# Fitting a minibinder to a sigma factor domain

The starting design was an 89-residue helical minibinder that rested its first and fourth helices against the target, an RNA polymerase sigma factor 70 region 4 type 2 domain-containing protein from Alphaproteobacteria.

Target sequence: MGVALDPEEIDRNTAIDGAAAAEAVLTLRSVEEAMKTLSEDHRTILHLVCVEELSYAEAAEVLDVPKGTVMSRLARARLALAERLGIE

Starting design: SREEQMDAFEELFDFFAENADDDIDPDQVRDLLKELDLEDLLEEADDSLLEFVLEVLDEFEDEIDFSDKALRAFQIVKNLFEDALRRRR

Folding the sequences together gives this model.
Amino acid sequence: MGVALDPEEIDRNTAIDGAAAAEAVLTLRSVEEAMKTLSEDHRTILHLVCVEELSYAEAAEVLDVPKGTVMSRLARARLALAERLGIE
Amino acid sequence: SREEQMDAFEELFDFFAENADDDIDPDQVRDLLKELDLEDLLEEADDSLLEFVLEVLDEFEDEIDFSDKALRAFQIVKNLFEDALRRRR
């Protein structure tokens, strides 16, 4: 039974017109601009954990810091990014 | 400001991350909390920020191998955040 090819796919195609694509592009630019305002340490930790998807232990090894430091910097970086994006 | 509050919380997190293996003297904890003005932070931060910080502290407790003395100091601080949220509810 084909699940994804029928009304759901048509609705996604209709709903994903130029307006949805434009909003996605503007959101990505906002995140990139917000990232530039973060400290280098906060940008690096977000990149390692959220973009490259390293574990806390792996990121700690790359940065040569304790795992707890990775966890604290990640928490701070997430909140700083949310503030710059206006997300509560 | 919220940014200043989060800077203070990060310093608190770093203290425990750096001293997890050490014998943390209760006086060191009190001095740190005074330096960070934690009592005012706990009154001024909104509930969502305190809840986020408490989630981070829970993750620390699960992921970090504290010495016995460091864990006791950490739990005292964690209780301060739990108490602050309870007083607001």
């Amino acid at each position: 039974m084909g699940v994804a090819l029928d009304p759901e796919e048509i609705d996604r195609n209709t709903a994903i017109d130029g307006a949805a694509a434009a909003e996605a592009v503007l959101t990505l630019r906002s995140v990139e601009e917000a990232m530039k305002t973060l400290s280098e340490d906060h940008r690096t930790i977000l990149h390692l954990v959220c973009v490259e998807e390293l574990s806390y232990a792996e990121a700690a090894e790359v940065l040569d810091v304790p795992k707890g430091t990775v966890m604290s910097r990640l928490a701070r970086a997430r909140l700083a990014l949310a503030e710059r994006l206006g997300i509560e | 400001s919220r940014e200043e509050q989060m800077d203070a919380f990060e310093e608190l997190f770093d203290f425990f991350a750096e001293n997890a293996d050490d014998d943390i003297d209760p006086d060191q904890v009190r001095d740190l909390l005074k330096e960070l003005d934690l009592e005012d932070l706990l009154e001024e931060a909104d509930d969502s920020l305190l809840e986020f910080v408490l989630e981070v502290l829970d993750e620390f407790e699960d992921e970090i191998d504290f010495s016995d003395k460091a864990l006791r100091a950490f739990q005292i601080v964690k209780n301060l955040f739990e108490d602050a949220l309870r007083r607001r509810r």

On binder helix 1, D7 and E10 formed salt bridges with target R76, while M6 and F13 supplied nonpolar contacts. From helix 4, F52, V56 and F60 covered target M71, S72, A75 and L79, and E63 paired with target K67.

Every structure here was computed, and every effect came from comparing predicted interfaces, with nothing measured.

## E10K

The first variant, E10K, was predicted to diminish binding sharply. Binder E10 had formed a salt bridge with target R76, and with lysine the model found no reliable placement. Two neighboring positive charges may have repelled each other.

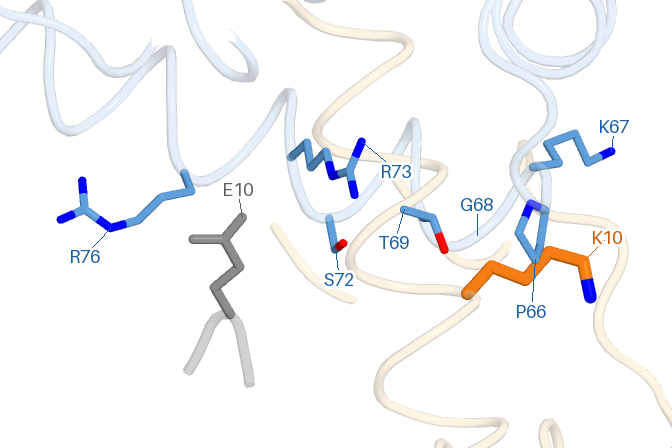
E10K overlaid on the earlier pose near target S72 and R76, with the old side chain gray, the new one orange and target residues blue. Here and below, any dashes link polar atoms that lie close in one sampled model; the discussion ignores those that don't recur across predictions.

## F60K

F60K made binding far less likely, by the model. The binder's ring had rested on target M71 and S72, and the complex now became uncertain. A charged lysine probably suited that methionine surface poorly.

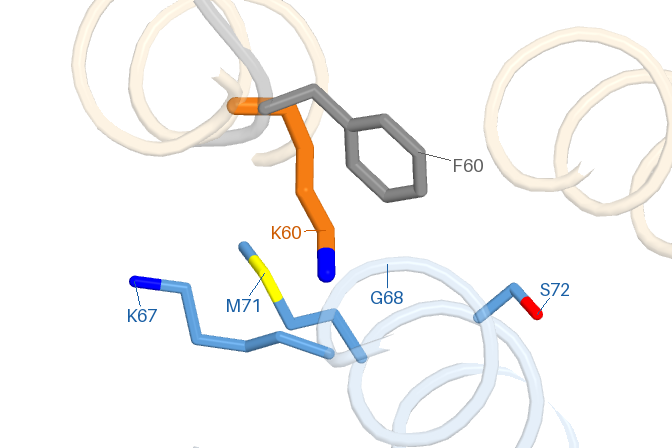
F60K overlaid on the earlier pose, beside target M71 and S72.

## E63F

With E63F, predicted affinity was lower. Glutamate had touched target M71 and held K67 through a salt bridge and a backbone hydrogen bond. Phenylalanine, bulky and without polar side-chain atoms, left the pose in doubt.

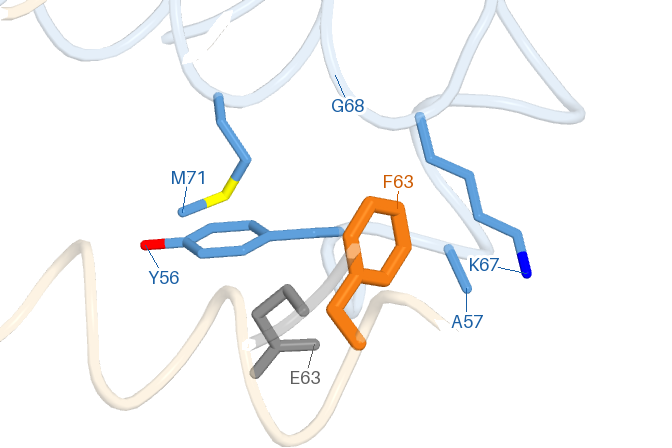
E63F with target Y56, K67 and M71.

## I64L

I64L was predicted to boost binding. This binder loop residue moved from target G68 to M71, perhaps because leucine, branching farther from the backbone, reached the methionine more easily.

Helix 1 adjusted too. Binder D14 replaced D7 in pairing with target R76, M6 traded R76 for E83, and F13 left S72. This variant became the working design.

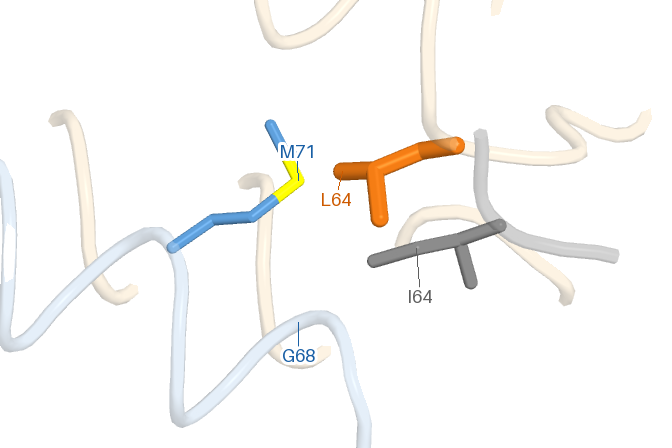
I64L beside target G68 and M71.

## E10R, F13H, D14G and A17E

Together, E10R, F13H, D14G and A17E were expected to hurt badly. They removed both acids facing target R76, put a polar ring by A75 and brought a charge toward G68. No dependable pose emerged, and no single change could be blamed.

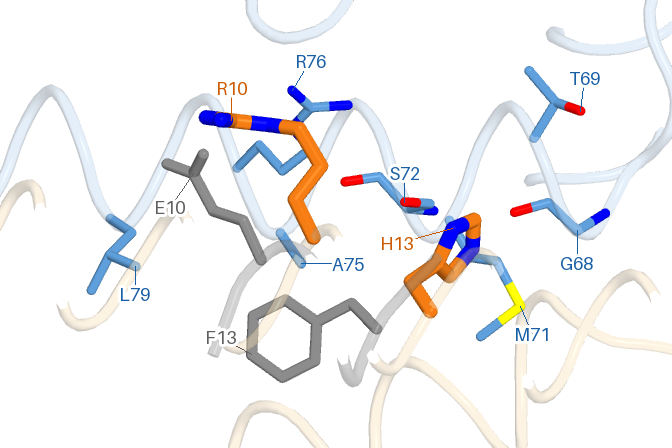
F13H and E10R overlaid on the earlier pose, near target A75 and R76.

## M6F, S48A, L71F and R86E

The combination of M6F, S48A, L71F and R86E was predicted to be neutral and was not kept. Binder F6 retained target L79 but exchanged E83 for A75 and R76. A48 still touched target E88, without serine's hydrogen bond. The other two positions made no lasting contact.

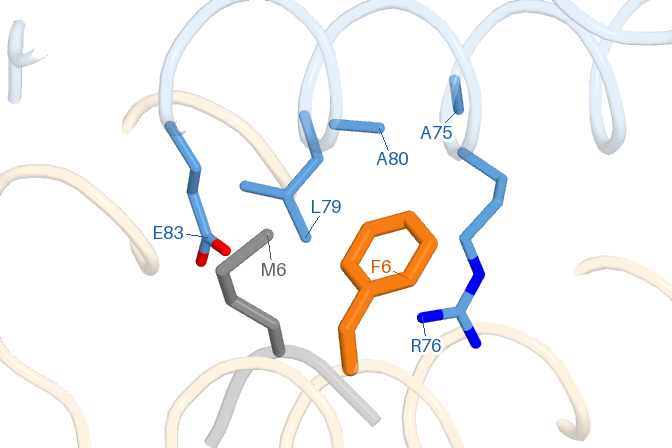
M6F among target A75, R76, L79, A80 and E83.

## E63Q

E63Q left predicted affinity about level, so the working design stood. Glutamine lost the salt bridge to target K67 but kept the backbone hydrogen bond and the contacts with Y56 and M71. That suggested shape and polarity mattered more here than charge.

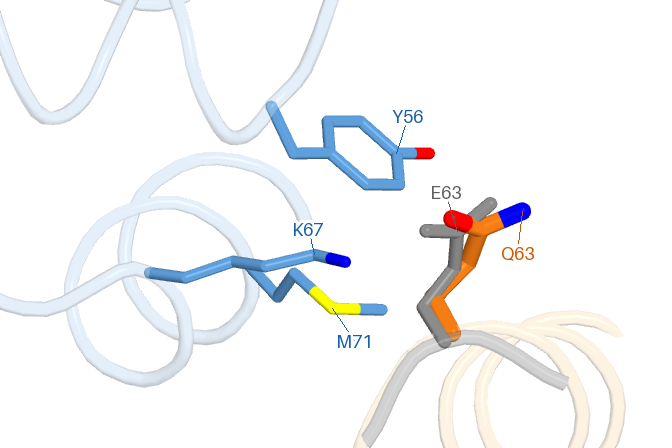
E63Q with target Y56, K67 and M71.

## F60M

F60M was predicted to be deleterious. Both binder side chains lay against target M71, so the contacts alone did not explain the loss. A flat, rigid ring may have covered that surface better than a flexible chain.

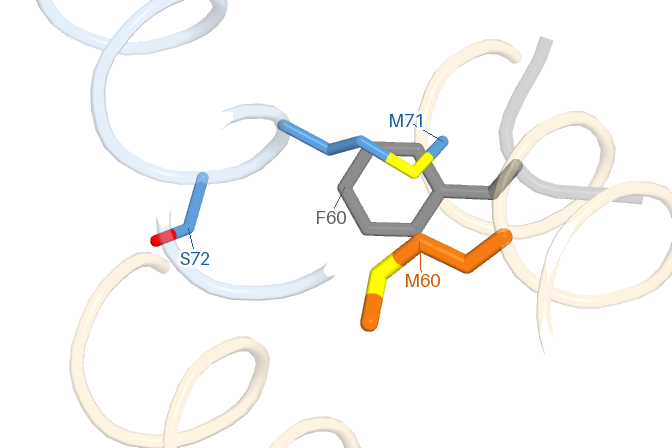
F60M beside target M71 and S72.

## F13I, A17L, S48R and E63Q

Combining F13I, A17L, S48R and E63Q lowered predicted affinity steeply, and the binder had no trustworthy placement. E63Q had been tolerated alone, so suspicion fell on the lost ring by target A75, the extra bulk by G68 or the long arginine by E88.

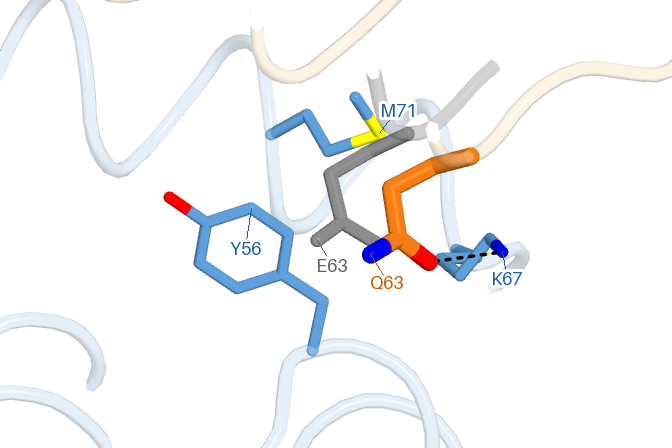
E63Q in this combined variant, with target Y56, K67 and M71.

## E10A

E10A was expected to hurt considerably. Alanine could not reproduce glutamate's salt bridge to target R76, but with no reliable pose to inspect, the cause of the drop remained unclear.

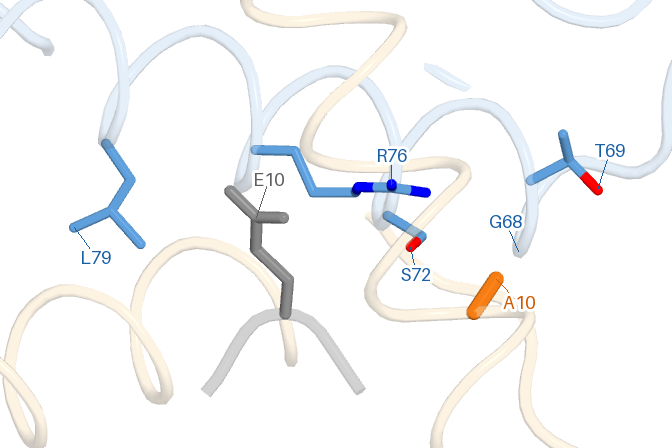
E10A overlaid on the earlier pose, near target S72, R76 and L79.

## D58P

D58P made binding less likely, by the model. Neither residue held a steady contact with the target, but proline lacks a backbone amide hydrogen and may have distorted binder helix 4. Across the interface, target R76 switched from binder D14 back to D7.

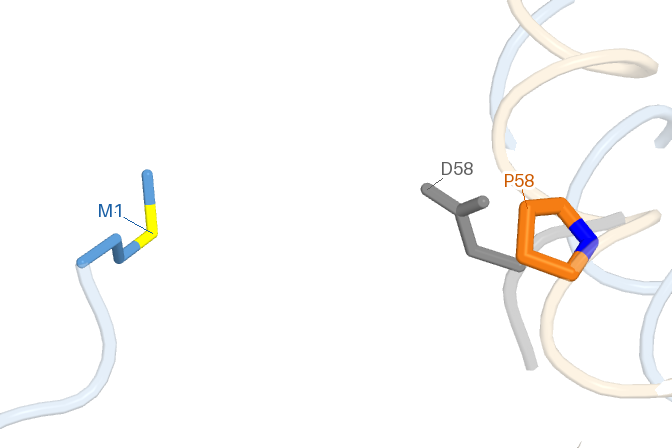
D58P with target M1.

## M6I, F9Y, E10Q and L49I

The set M6I, F9Y, E10Q and L49I was predicted to be strongly deleterious. It reshaped three binder side chains around target L79 and neutralized an acid facing R76. The resulting complex was too uncertain to show which mattered.

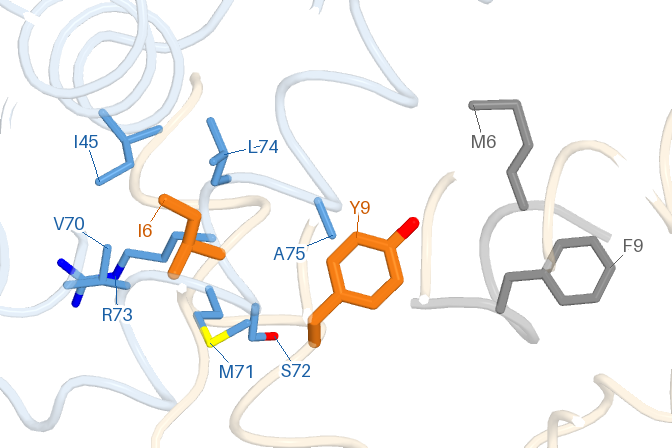
M6I and F9Y overlaid on the earlier pose, near target M71, L74 and A75.

## A45V

A45V was predicted to be neutral and was set aside. This binder loop position had no persistent target contact before or after, which probably explained the indifference.

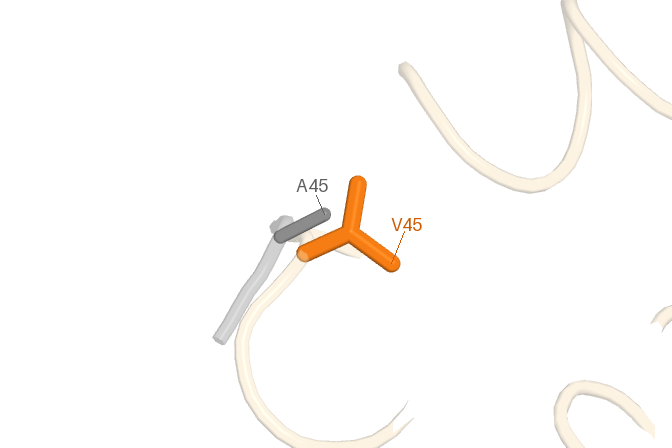
A45V, with no target residue close enough to draw.

## E63W

By the model, E63W was much less likely to bind. Glutamate had fitted among target Y56, K67 and M71, whereas tryptophan gave no credible pose. Along with the phenylalanine and glutamine results, this suggested a site suited to slender polar side chains.

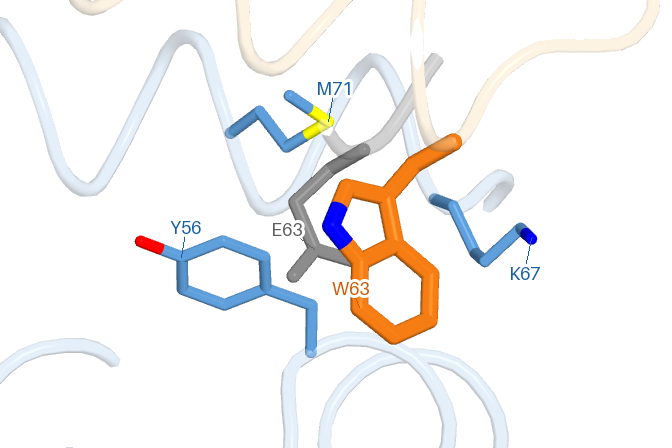
E63W with target Y56, K67 and M71.

## E10A, D58E, Q75R and I76K

Made together, E10A, D58E, Q75R and I76K barely altered predicted affinity and were not adopted. Binder A10 touched target R76 without a salt bridge, and F60 regained target S72. The other three changes made no steady contact, so it was unclear how they offset E10A. Evidently that salt bridge was not always required.

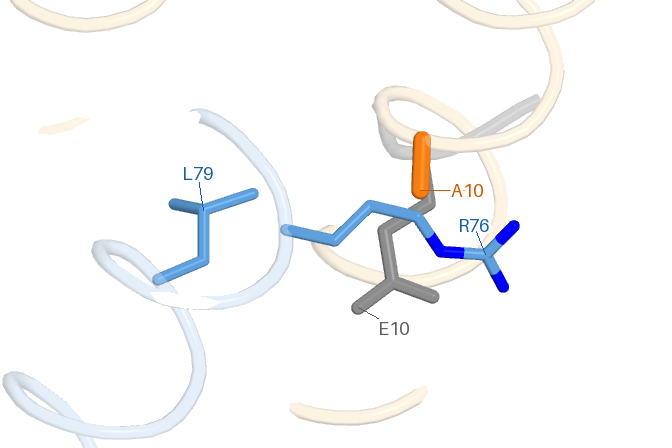
E10A in this combined variant, beside target R76 and L79.

## E10G

E10G was predicted to be beneficial and became the working design. The salt bridge gave way to a backbone hydrogen bond with target R76, and binder R2 gained contact with target E88. Glycine may have let the arginine approach the binder's main chain in a way that even alanine's methyl group hindered.

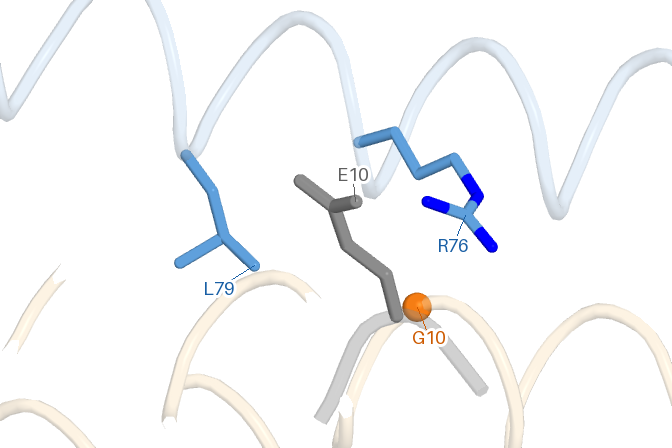
E10G beside target R76 and L79.

## A17G, D46S, S48E and L64F

As a group, A17G, D46S, S48E and L64F were expected to help, and all were carried forward. Binder F64 shifted from target M71 to K67 and G68, while G17 only grazed the surface around G68. D46S removed a negative charge near target E88, although S48E placed another against it.

Elsewhere, binder E59 formed a salt bridge with target R78, M6 reached A80 and F52 reached A75, while D14 lost its hydrogen bond to S72. The credit could not be divided among the changes.

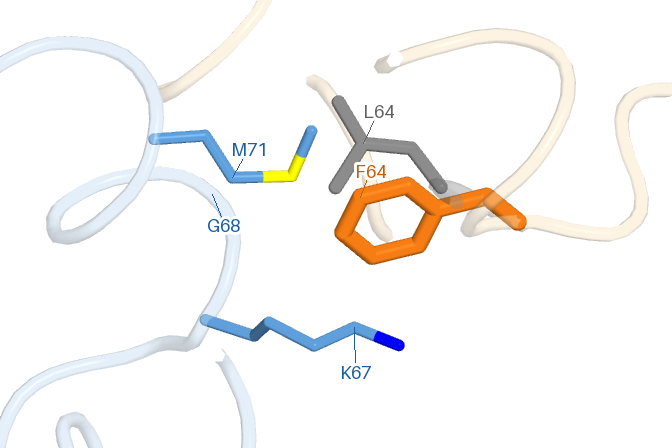
L64F with target K67, G68 and M71.

## A20Y

A20Y was predicted to diminish binding greatly. Alanine had only brushed target G68, whereas tyrosine pressed against it, and binder F52 lost target A75. The large ring may have nudged the binder out of position.

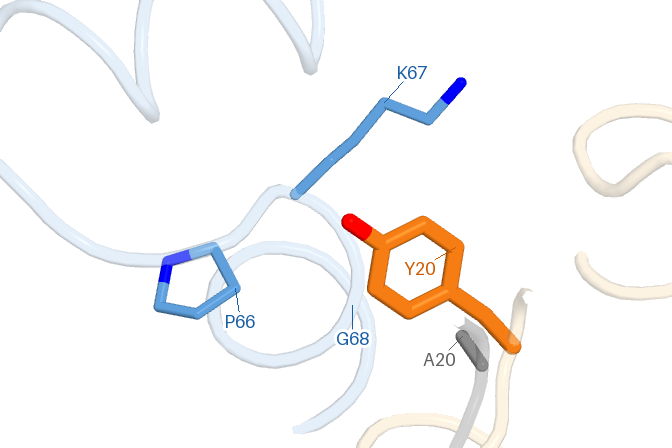
A20Y beside target P66, K67 and G68.

## What this target wants

The best design overall carried E10G, A17G, D46S, S48E and, by way of leucine, I64F. Its modelled interface was confident, and its predicted affinity was far higher than at the start.

Final design: SREEQMDAFGELFDFFGENADDDIDPDQVRDLLKELDLEDLLEEASDELLEFVLEVLDEFEDEFDFSDKALRAFQIVKNLFEDALRRRR

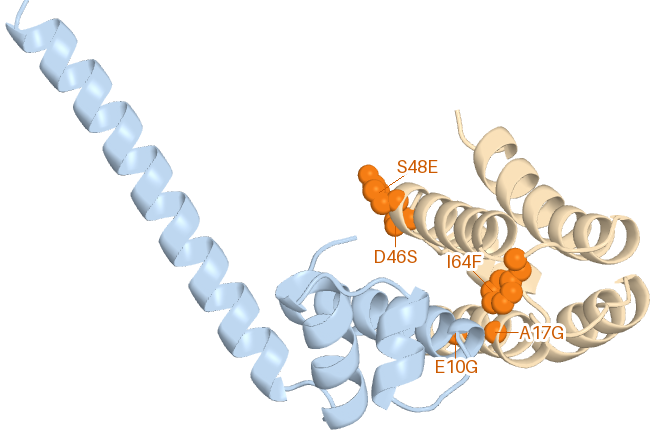
The final complex, with the target pale blue, the binder pale orange and side chains differing from the start as orange spheres.

The predictions favored a nonpolar center, with binder M6, F13, F52, V56 and F60 covering the target helix from M71 to A80. Phenylalanine was preferred at binder position 60, and leucine beat isoleucine at 64, where phenylalanine later arrived as part of a group.

Around that center, the favored design offered acids to the target's basic residues: D14 to R76, E59 to R78 and E63 to K67, although glutamine served about equally at 63. Glycine did best at binder position 10, leaving R76 a backbone partner.

The predictions argued against lysine at binder positions 10 and 60, aromatic rings at 63, tyrosine at 20 and proline within helix 4.